Side-chain substitutions in a minibinder designed against a bacterial thioredoxin

The target was a bacterial thiol reductase thioredoxin, with the sequence: MKKVFIISLSILFVSCGTSPQKPLATQPIKASSGEMILLGKINMANLQSSDVSSWFKEEYNKVSVDPQWGKDLQPYLKDLKIKVFMGTWCEDSQREIPHFFKLLDALDFDQRHLEMYAMSEEKTTPQNFEKGLEVFNVPTLIFFRNGNEINRFVELPANSLESDIAKIIKGESYNHSYE

The starting design was a helical minibinder of 73 residues: DEALIKALRRANAELDKARGEDDKDRLERFLKLFERLIEAVTDEEARKMLKYLIAKIRRMLRRIEEREREEQQ

Modelled complex:
Amino acid sequence: MKKVFIISLSILFVSCGTSPQKPLATQPIKASSGEMILLGKINMANLQSSDVSSWFKEEYNKVSVDPQWGKDLQPYLKDLKIKVFMGTWCEDSQREIPHFFKLLDALDFDQRHLEMYAMSEEKTTPQNFEKGLEVFNVPTLIFFRNGNEINRFVELPANSLESDIAKIIKGESYNHSYE
Amino acid sequence: DEALIKALRRANAELDKARGEDDKDRLERFLKLFERLIEAVTDEEARKMLKYLIAKIRRMLRRIEEREREEQQ
């Protein structure tokens, strides 16, 4: 009798307490094109393990990062937060996202400060994670400091991914490909 | 206006599929339509998306024209 009561009380706490985390999108779904995609909030484990993102490991391993790149960025990483919008179906995302994560690994960036979202071909998510952010293309990498957007990378490098990301992180003048 | 935004998102997805000379005529028609729409539309989110779509189509047309020049060599 007490065990049943405790279980019921725990359920009430979950119902009344917090529902803060939105579920990770672990299962591929069928896009309107018929292609299987990830859709919603994802993490690195989802990206690395899903059949629809099998390209990630190979593309990541192809990247060569200058060992000296990014050493001057370390002072700028404090309070930096990143939102990544990508499409598992998107060739530009398949190219740039693995490259970007290799750069973040070179920076030893704390990925607890990064959120990643897989989008539909229409550039939406079911939970509207993109709302108010003007995400019109993928990949889109949005950089925030102290709750404010400082800049973003959109689709294609203006110069190189290394140069673009360094300018964004340092707060230097930077225009993405659609500016 | 949610309906306009949804239509523009669908158009954007269709632009991702565009290729070849048949696509060139379709791209030019989309460009003219969007250039007319942006003059009439007041919703700021729709205007921002139209500016993006116009820029996207112009870049796609430029790439097609560059490929055509290279093939003439």

The site lay in loops of the target, chiefly Glu121 to Thr124, Glu134 to Asn137, and Ser177 and Tyr178. From the binder's first helix, Arg9 and Asn12 hydrogen-bonded to the backbone of Lys123 and Phe136, respectively, and Asp16 formed a salt bridge with Lys123. From its third helix, Lys48, Met49 and Tyr52 gathered around Phe136, while Tyr52, Lys56 and Arg59 lay against Tyr178. Residues numbered above 73 always belong to the target, and the others to the binder unless stated.

All structures and binding outcomes described here were computed, and none was measured. Each candidate was built on, and compared with, the best design available at that point, called the parent.

The first candidate carried glutamate in place of Arg9 and asparagine in place of Ala13, and it ranked far lower than the starting design. Arg9 had bonded to the backbone of Lys123 and rested on Thr124, while Ala13 only grazed Glu121 and Glu122. The model could not place the variant reliably. Glutamate cannot donate a hydrogen bond as arginine does, and it brings negative charge toward an acidic loop, but crowding by the asparagine may also have contributed.

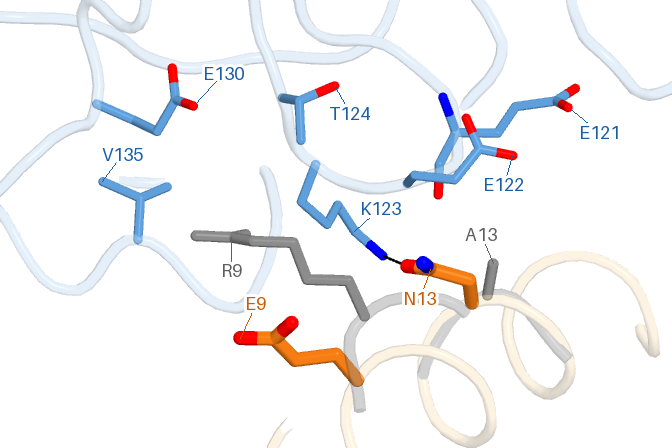
Glutamate in place of Arg9 and asparagine in place of Ala13 near the target's Glu121 to Thr124, with old side chains in gray, new ones in orange and target residues in blue. Dashes in these pictures mark polar contacts in a single prediction; the text counts only contacts that most of the models share.

With asparagine in place of Asp16 and glutamate in place of Lys48, predicted binding was greatly reduced. In the parent, Asp16 had paired with Lys123, and Lys48 had paired with Glu134 while lying against Phe136. No dependable arrangement of the complex emerged. Neutralizing one charge and reversing the other presumably removed both salt bridges, although their separate costs were unknown.

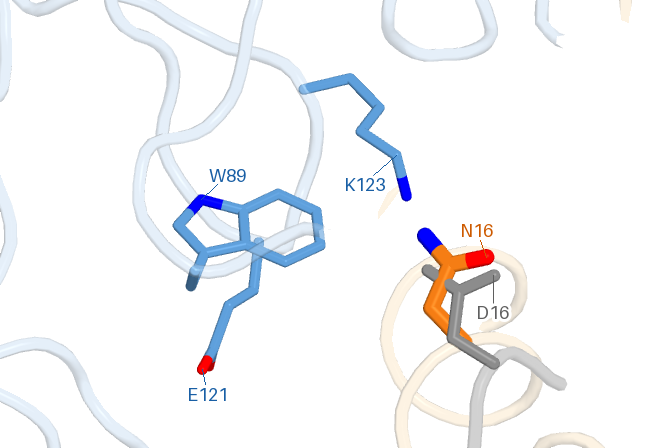
Asparagine in place of Asp16, overlaid on the parent's pose, with the target's Trp89, Glu121 and Lys123.

The next candidate combined glutamate in place of Lys48 with glutamate in place of Lys56, and it underperformed by a wide margin in silico. Lys56 had rested on Tyr178 close to the similarly charged Lys123, so an acid there might have relieved a repulsion. Any such benefit went unseen, and the binding mode was again uncertain. The acid at position 48, facing Glu134, was a plausible cause of both this loss and the previous one, but it was never tested alone.

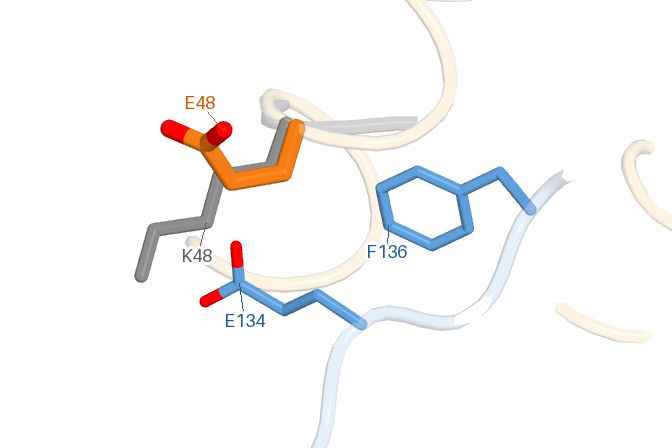
Glutamate in place of Lys48, overlaid on the parent's pose, with the target's Glu134 and Phe136.

Isoleucine in place of Arg9, together with asparagine in place of Arg59, gave a candidate expected to be a much weaker binder. The arginines had held opposite ends of the site through backbone hydrogen bonds, Arg9 to Lys123 and Arg59 to Ser177. The variant had no convincing docked position. Isoleucine offers no side-chain hydrogen bond and asparagine has much less reach, so both attachments may have been lost.

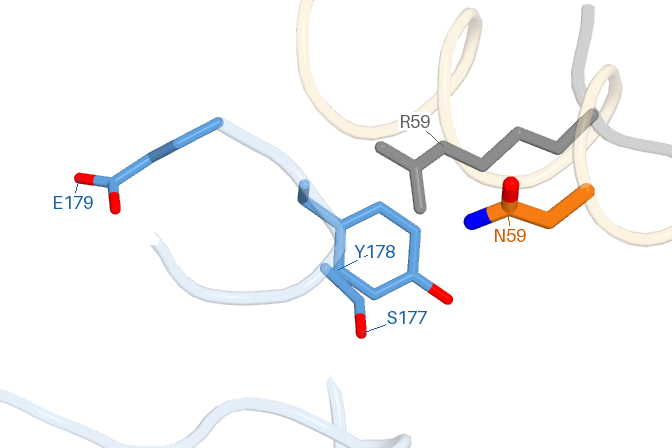
Asparagine in place of Arg59, with the target's Ser177, Tyr178 and Glu179.

A candidate with glutamate in place of Arg59 and valine in place of Arg63 ranked lower. Position 59 gave up its bond to Ser177 and its packing on Tyr178, and position 63 lost a glancing contact with Leu156. The binder shifted, bringing Arg9 against Glu122 and Arg19 into a salt bridge with Glu155, apparently without making up the loss. Position 59, which had been more closely engaged, was the likelier cause.

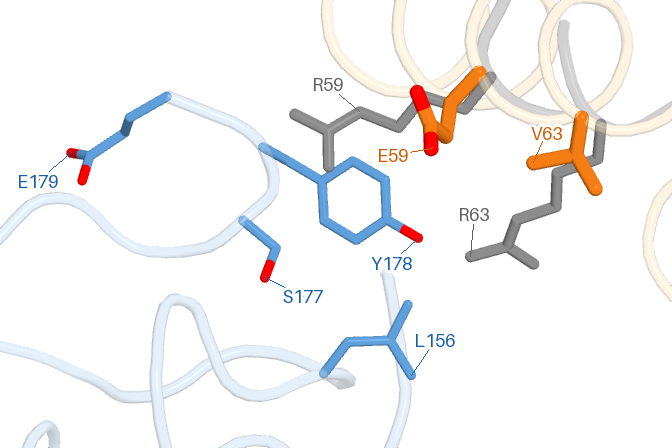
Glutamate in place of Arg59 and valine in place of Arg63, with the target's Leu156, Ser177, Tyr178 and Glu179.

Valine in place of Glu45 and lysine in place of Arg59 improved predicted binding, and this candidate became the parent. Glu45 had made no lasting contact, whereas the valine packed on Phe136, adding a nonpolar neighbor to that aromatic ring. Lysine kept the bond to the Ser177 backbone but not the packing on Tyr178. Elsewhere, Asn12 took over from Tyr52 in bonding to Asn137, Arg19 paired with Asp92, and Asp16 came near the similarly charged Glu155. This comparison alone could not assign credit to either substitution.

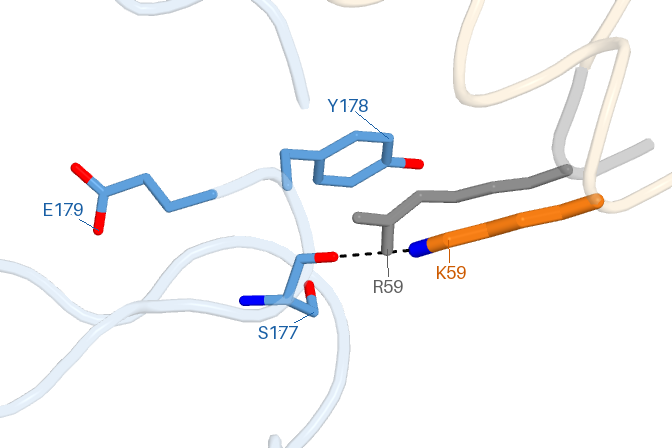
Lysine in place of Arg59, with the target's Ser177, Tyr178 and Glu179.

Glutamine in place of Asp16, made alone on the new parent, was expected to reduce affinity. The neutral amide escaped the repulsion from Glu155 and packed on Trp89, but it surrendered the salt bridge with Lys123. Arg9 also lost a backbone bond to Glu122, while Lys56 paired with Glu155 and Lys59 settled against Ser177. The result suggested that pairing with Lys123 was worth more than relief from the nearby acid.

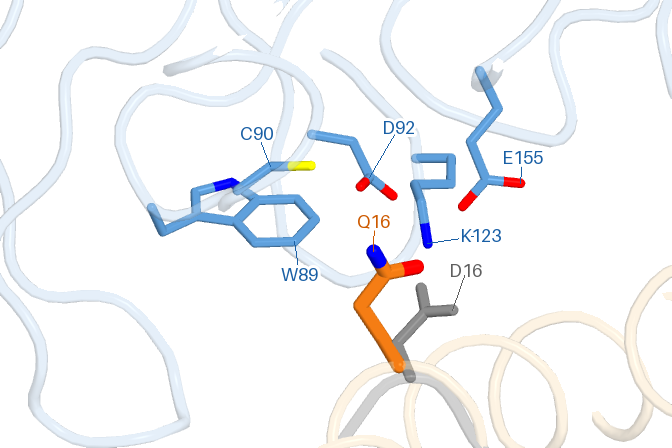
Glutamine in place of Asp16, with the target's Trp89, Asp92, Lys123 and Glu155.

The candidate with tyrosine in place of Arg9 and glutamine in place of Arg19 ranked far below the parent. Tyrosine packed on Lys123 and Phe136 and bonded to the backbone of Val135, abandoning the arginine's hold on Glu122 to Thr124. Glutamine, in the loop after the first helix, lost the salt bridges with Asp92 and Glu155. Val45 also left Phe136, and Tyr52 displaced Asn12 as the partner of Asn137. The new aromatic contacts apparently could not compensate for these combined changes.

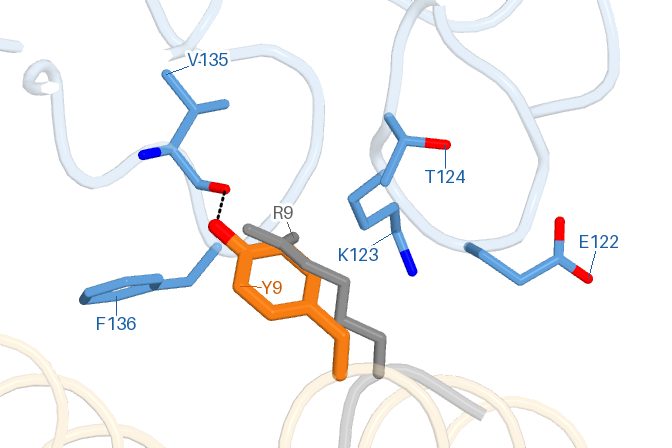
Tyrosine in place of Arg9, with the target's Glu122 to Thr124, Val135 and Phe136.

With arginine restored in place of Lys59, the next candidate outperformed the parent in silico and replaced it. Lysine had bonded only to the Ser177 backbone, whereas arginine formed a salt bridge with Glu155, packed on Leu156 and hydrogen-bonded to Tyr178. Its longer side chain and broad guanidinium group probably allowed it to engage both loops. Because this design differed from the start only by Val45, the earlier gain could now be attributed to the valine.

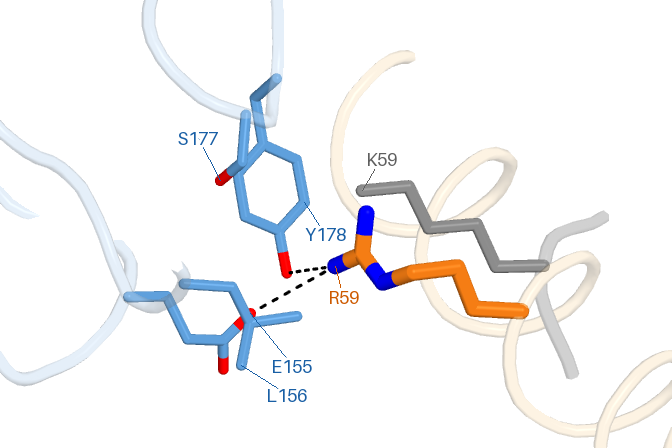
Arginine in place of Lys59, with the target's Glu155, Leu156, Ser177 and Tyr178.

Aspartate in place of Arg19 and isoleucine in place of Ala55 were together expected to enhance affinity, and both were carried forward in a new parent. Position 19 lost its salt bridges with Asp92 and Glu155 and gained no stable replacement. Position 55 still packed on Tyr178, now with a larger hydrophobic side chain that could plausibly cover more of the ring, although neither substitution was tested alone. The Arg19 salt bridges thus appeared dispensable here, pointing to Tyr9 as the likelier source of the earlier loss with Gln19.

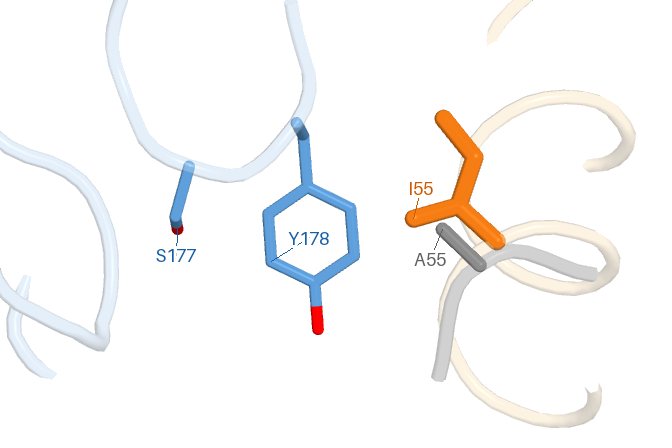
Isoleucine in place of Ala55, with the target's Ser177 and Tyr178.

Alanine in place of Lys6 and arginine in place of Lys17 left predicted binding essentially unchanged, so the parent was retained. Position 6 made no persistent contact in either form. At position 17, arginine preserved the lysine's salt bridge with Glu121, suggesting that either positive side chain could serve.

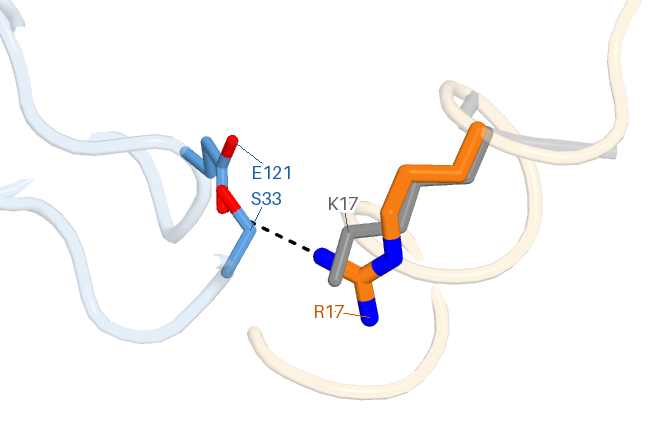
Arginine in place of Lys17, with the target's Ser33 and Glu121.

When arginine in place of Lys17 was paired with alanine in place of Glu66, the candidate ranked level with the parent and was not adopted. The bridge to Glu121 again persisted, and neither residue at position 66 engaged the target.

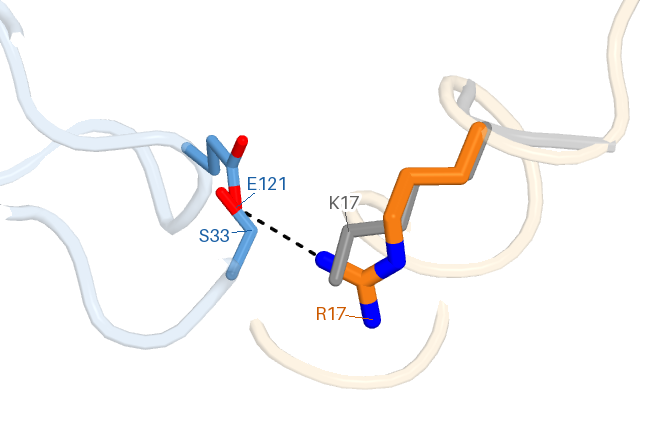
Arginine in place of Lys17 in the candidate also carrying Ala66, with the target's Ser33 and Glu121.

Phenylalanine in place of Met49 performed about as well as the parent in silico and was not kept. Both side chains packed on Phe136, although the variant lost the packing of Ala13 on Glu121. The position seemed to accept either a flexible or an aromatic hydrophobic group.

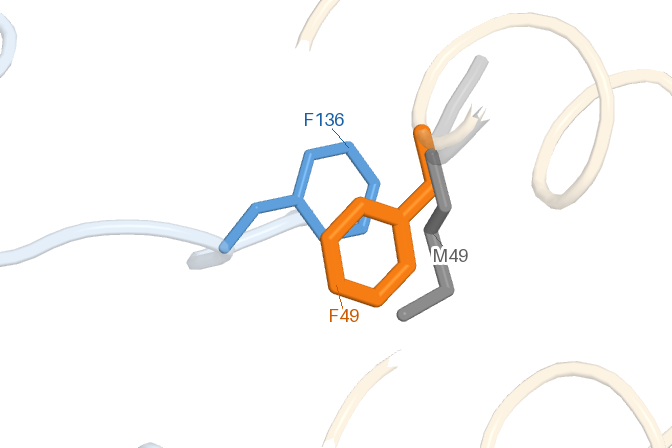
Phenylalanine in place of Met49, with the target's Phe136.

Arginine in place of Glu68 made no appreciable difference to predicted binding, and the parent stood. Neither side chain, near the end of the third helix, held a contact with the target, which probably explained why the charge reversal was tolerated.

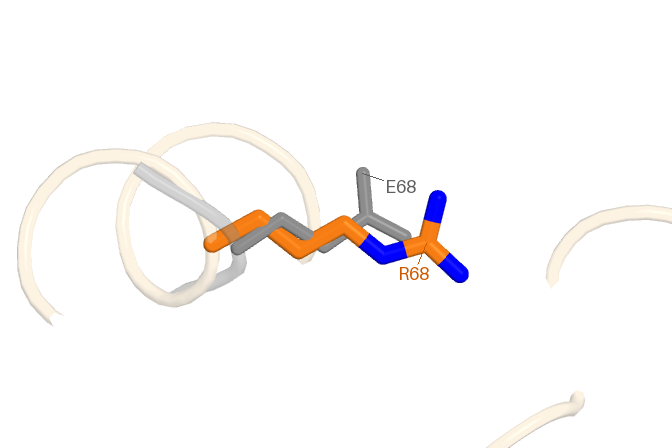
Arginine in place of Glu68, with no target residue close enough to be drawn.

A candidate bearing lysine in place of Arg9 and leucine in place of Asn12 was expected to be a weaker binder. Lysine kept the charge but only brushed Glu122 to Thr124, losing the backbone bond to Lys123. Leucine packed on Phe136 but could not reproduce the asparagine's bonds to that residue's backbone and to Asn137. Asp16 gained packing on Trp89 and Lys56 moved away from Lys123, but Lys56 lost its bond to Asn137 and Arg59 its bridge to Glu155. Charge and nonpolar contact seemed poor replacements for directed hydrogen bonds, though the two effects were not separated.

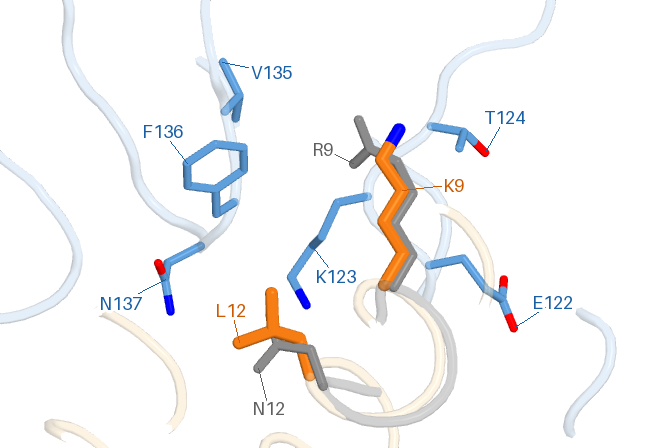
Lysine in place of Arg9 and leucine in place of Asn12, with the target's Glu122 to Thr124 and Val135 to Asn137.

With glutamine in place of Glu35, predicted binding was about the same, and the substitution was not carried forward. This position, on the second helix, made no sustained contact with the target, whether charged or neutral.

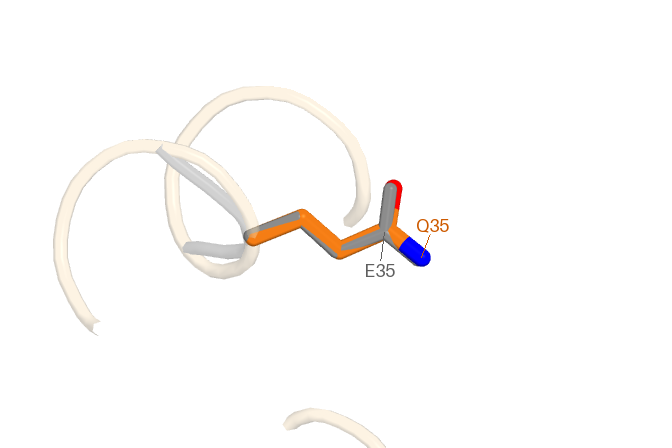
Glutamine in place of Glu35, with the parent overlaid on the new pose and no target residue close enough to be drawn.

The best design overall carried aspartate in place of Arg19, valine in place of Glu45 and isoleucine in place of Ala55. It ranked far higher than the starting design and had a confidently modelled interface. Its sequence was: DEALIKALRRANAELDKADGEDDKDRLERFLKLFERLIEAVTDEVARKMLKYLIIKIRRMLRRIEEREREEQQ

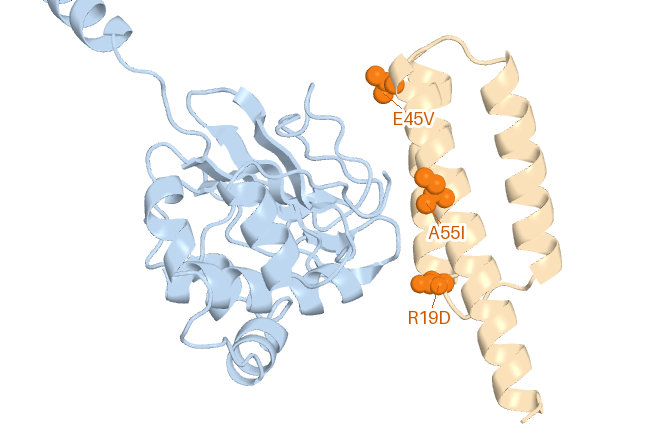
The whole final complex, with the target in pale blue, the binder in pale orange and the side chains that differ from the start as orange spheres.

Taken together, the predictions favored a binder that covered two aromatic residues of the target and made polar contacts with the surrounding loops. Phe136 was best served by valine at position 45, alongside Lys48, Tyr52 and either methionine or phenylalanine at 49. Tyr178 was covered by Tyr52, Lys56 and Ile55, the last supported only as part of a paired substitution. The favored polar contacts came from arginine at 9 for the Lys123 backbone, asparagine at 12 for the Phe136 backbone and Asn137, and aspartate at 16 for Lys123. They also included lysine or arginine at 17 for Glu121, lysine at 48 for Glu134, and arginine at 59 for Glu155, Ser177 and Tyr178.

The predictions argued against neutralizing Asp16 or shortening Arg59, even to lysine. Every candidate that replaced Arg9 or placed an acid at 48 or 59 also ranked lower, although each carried a second substitution. The changes tried at positions 6, 35, 66 and 68, which had no stable contact with the target, offered no predicted benefit.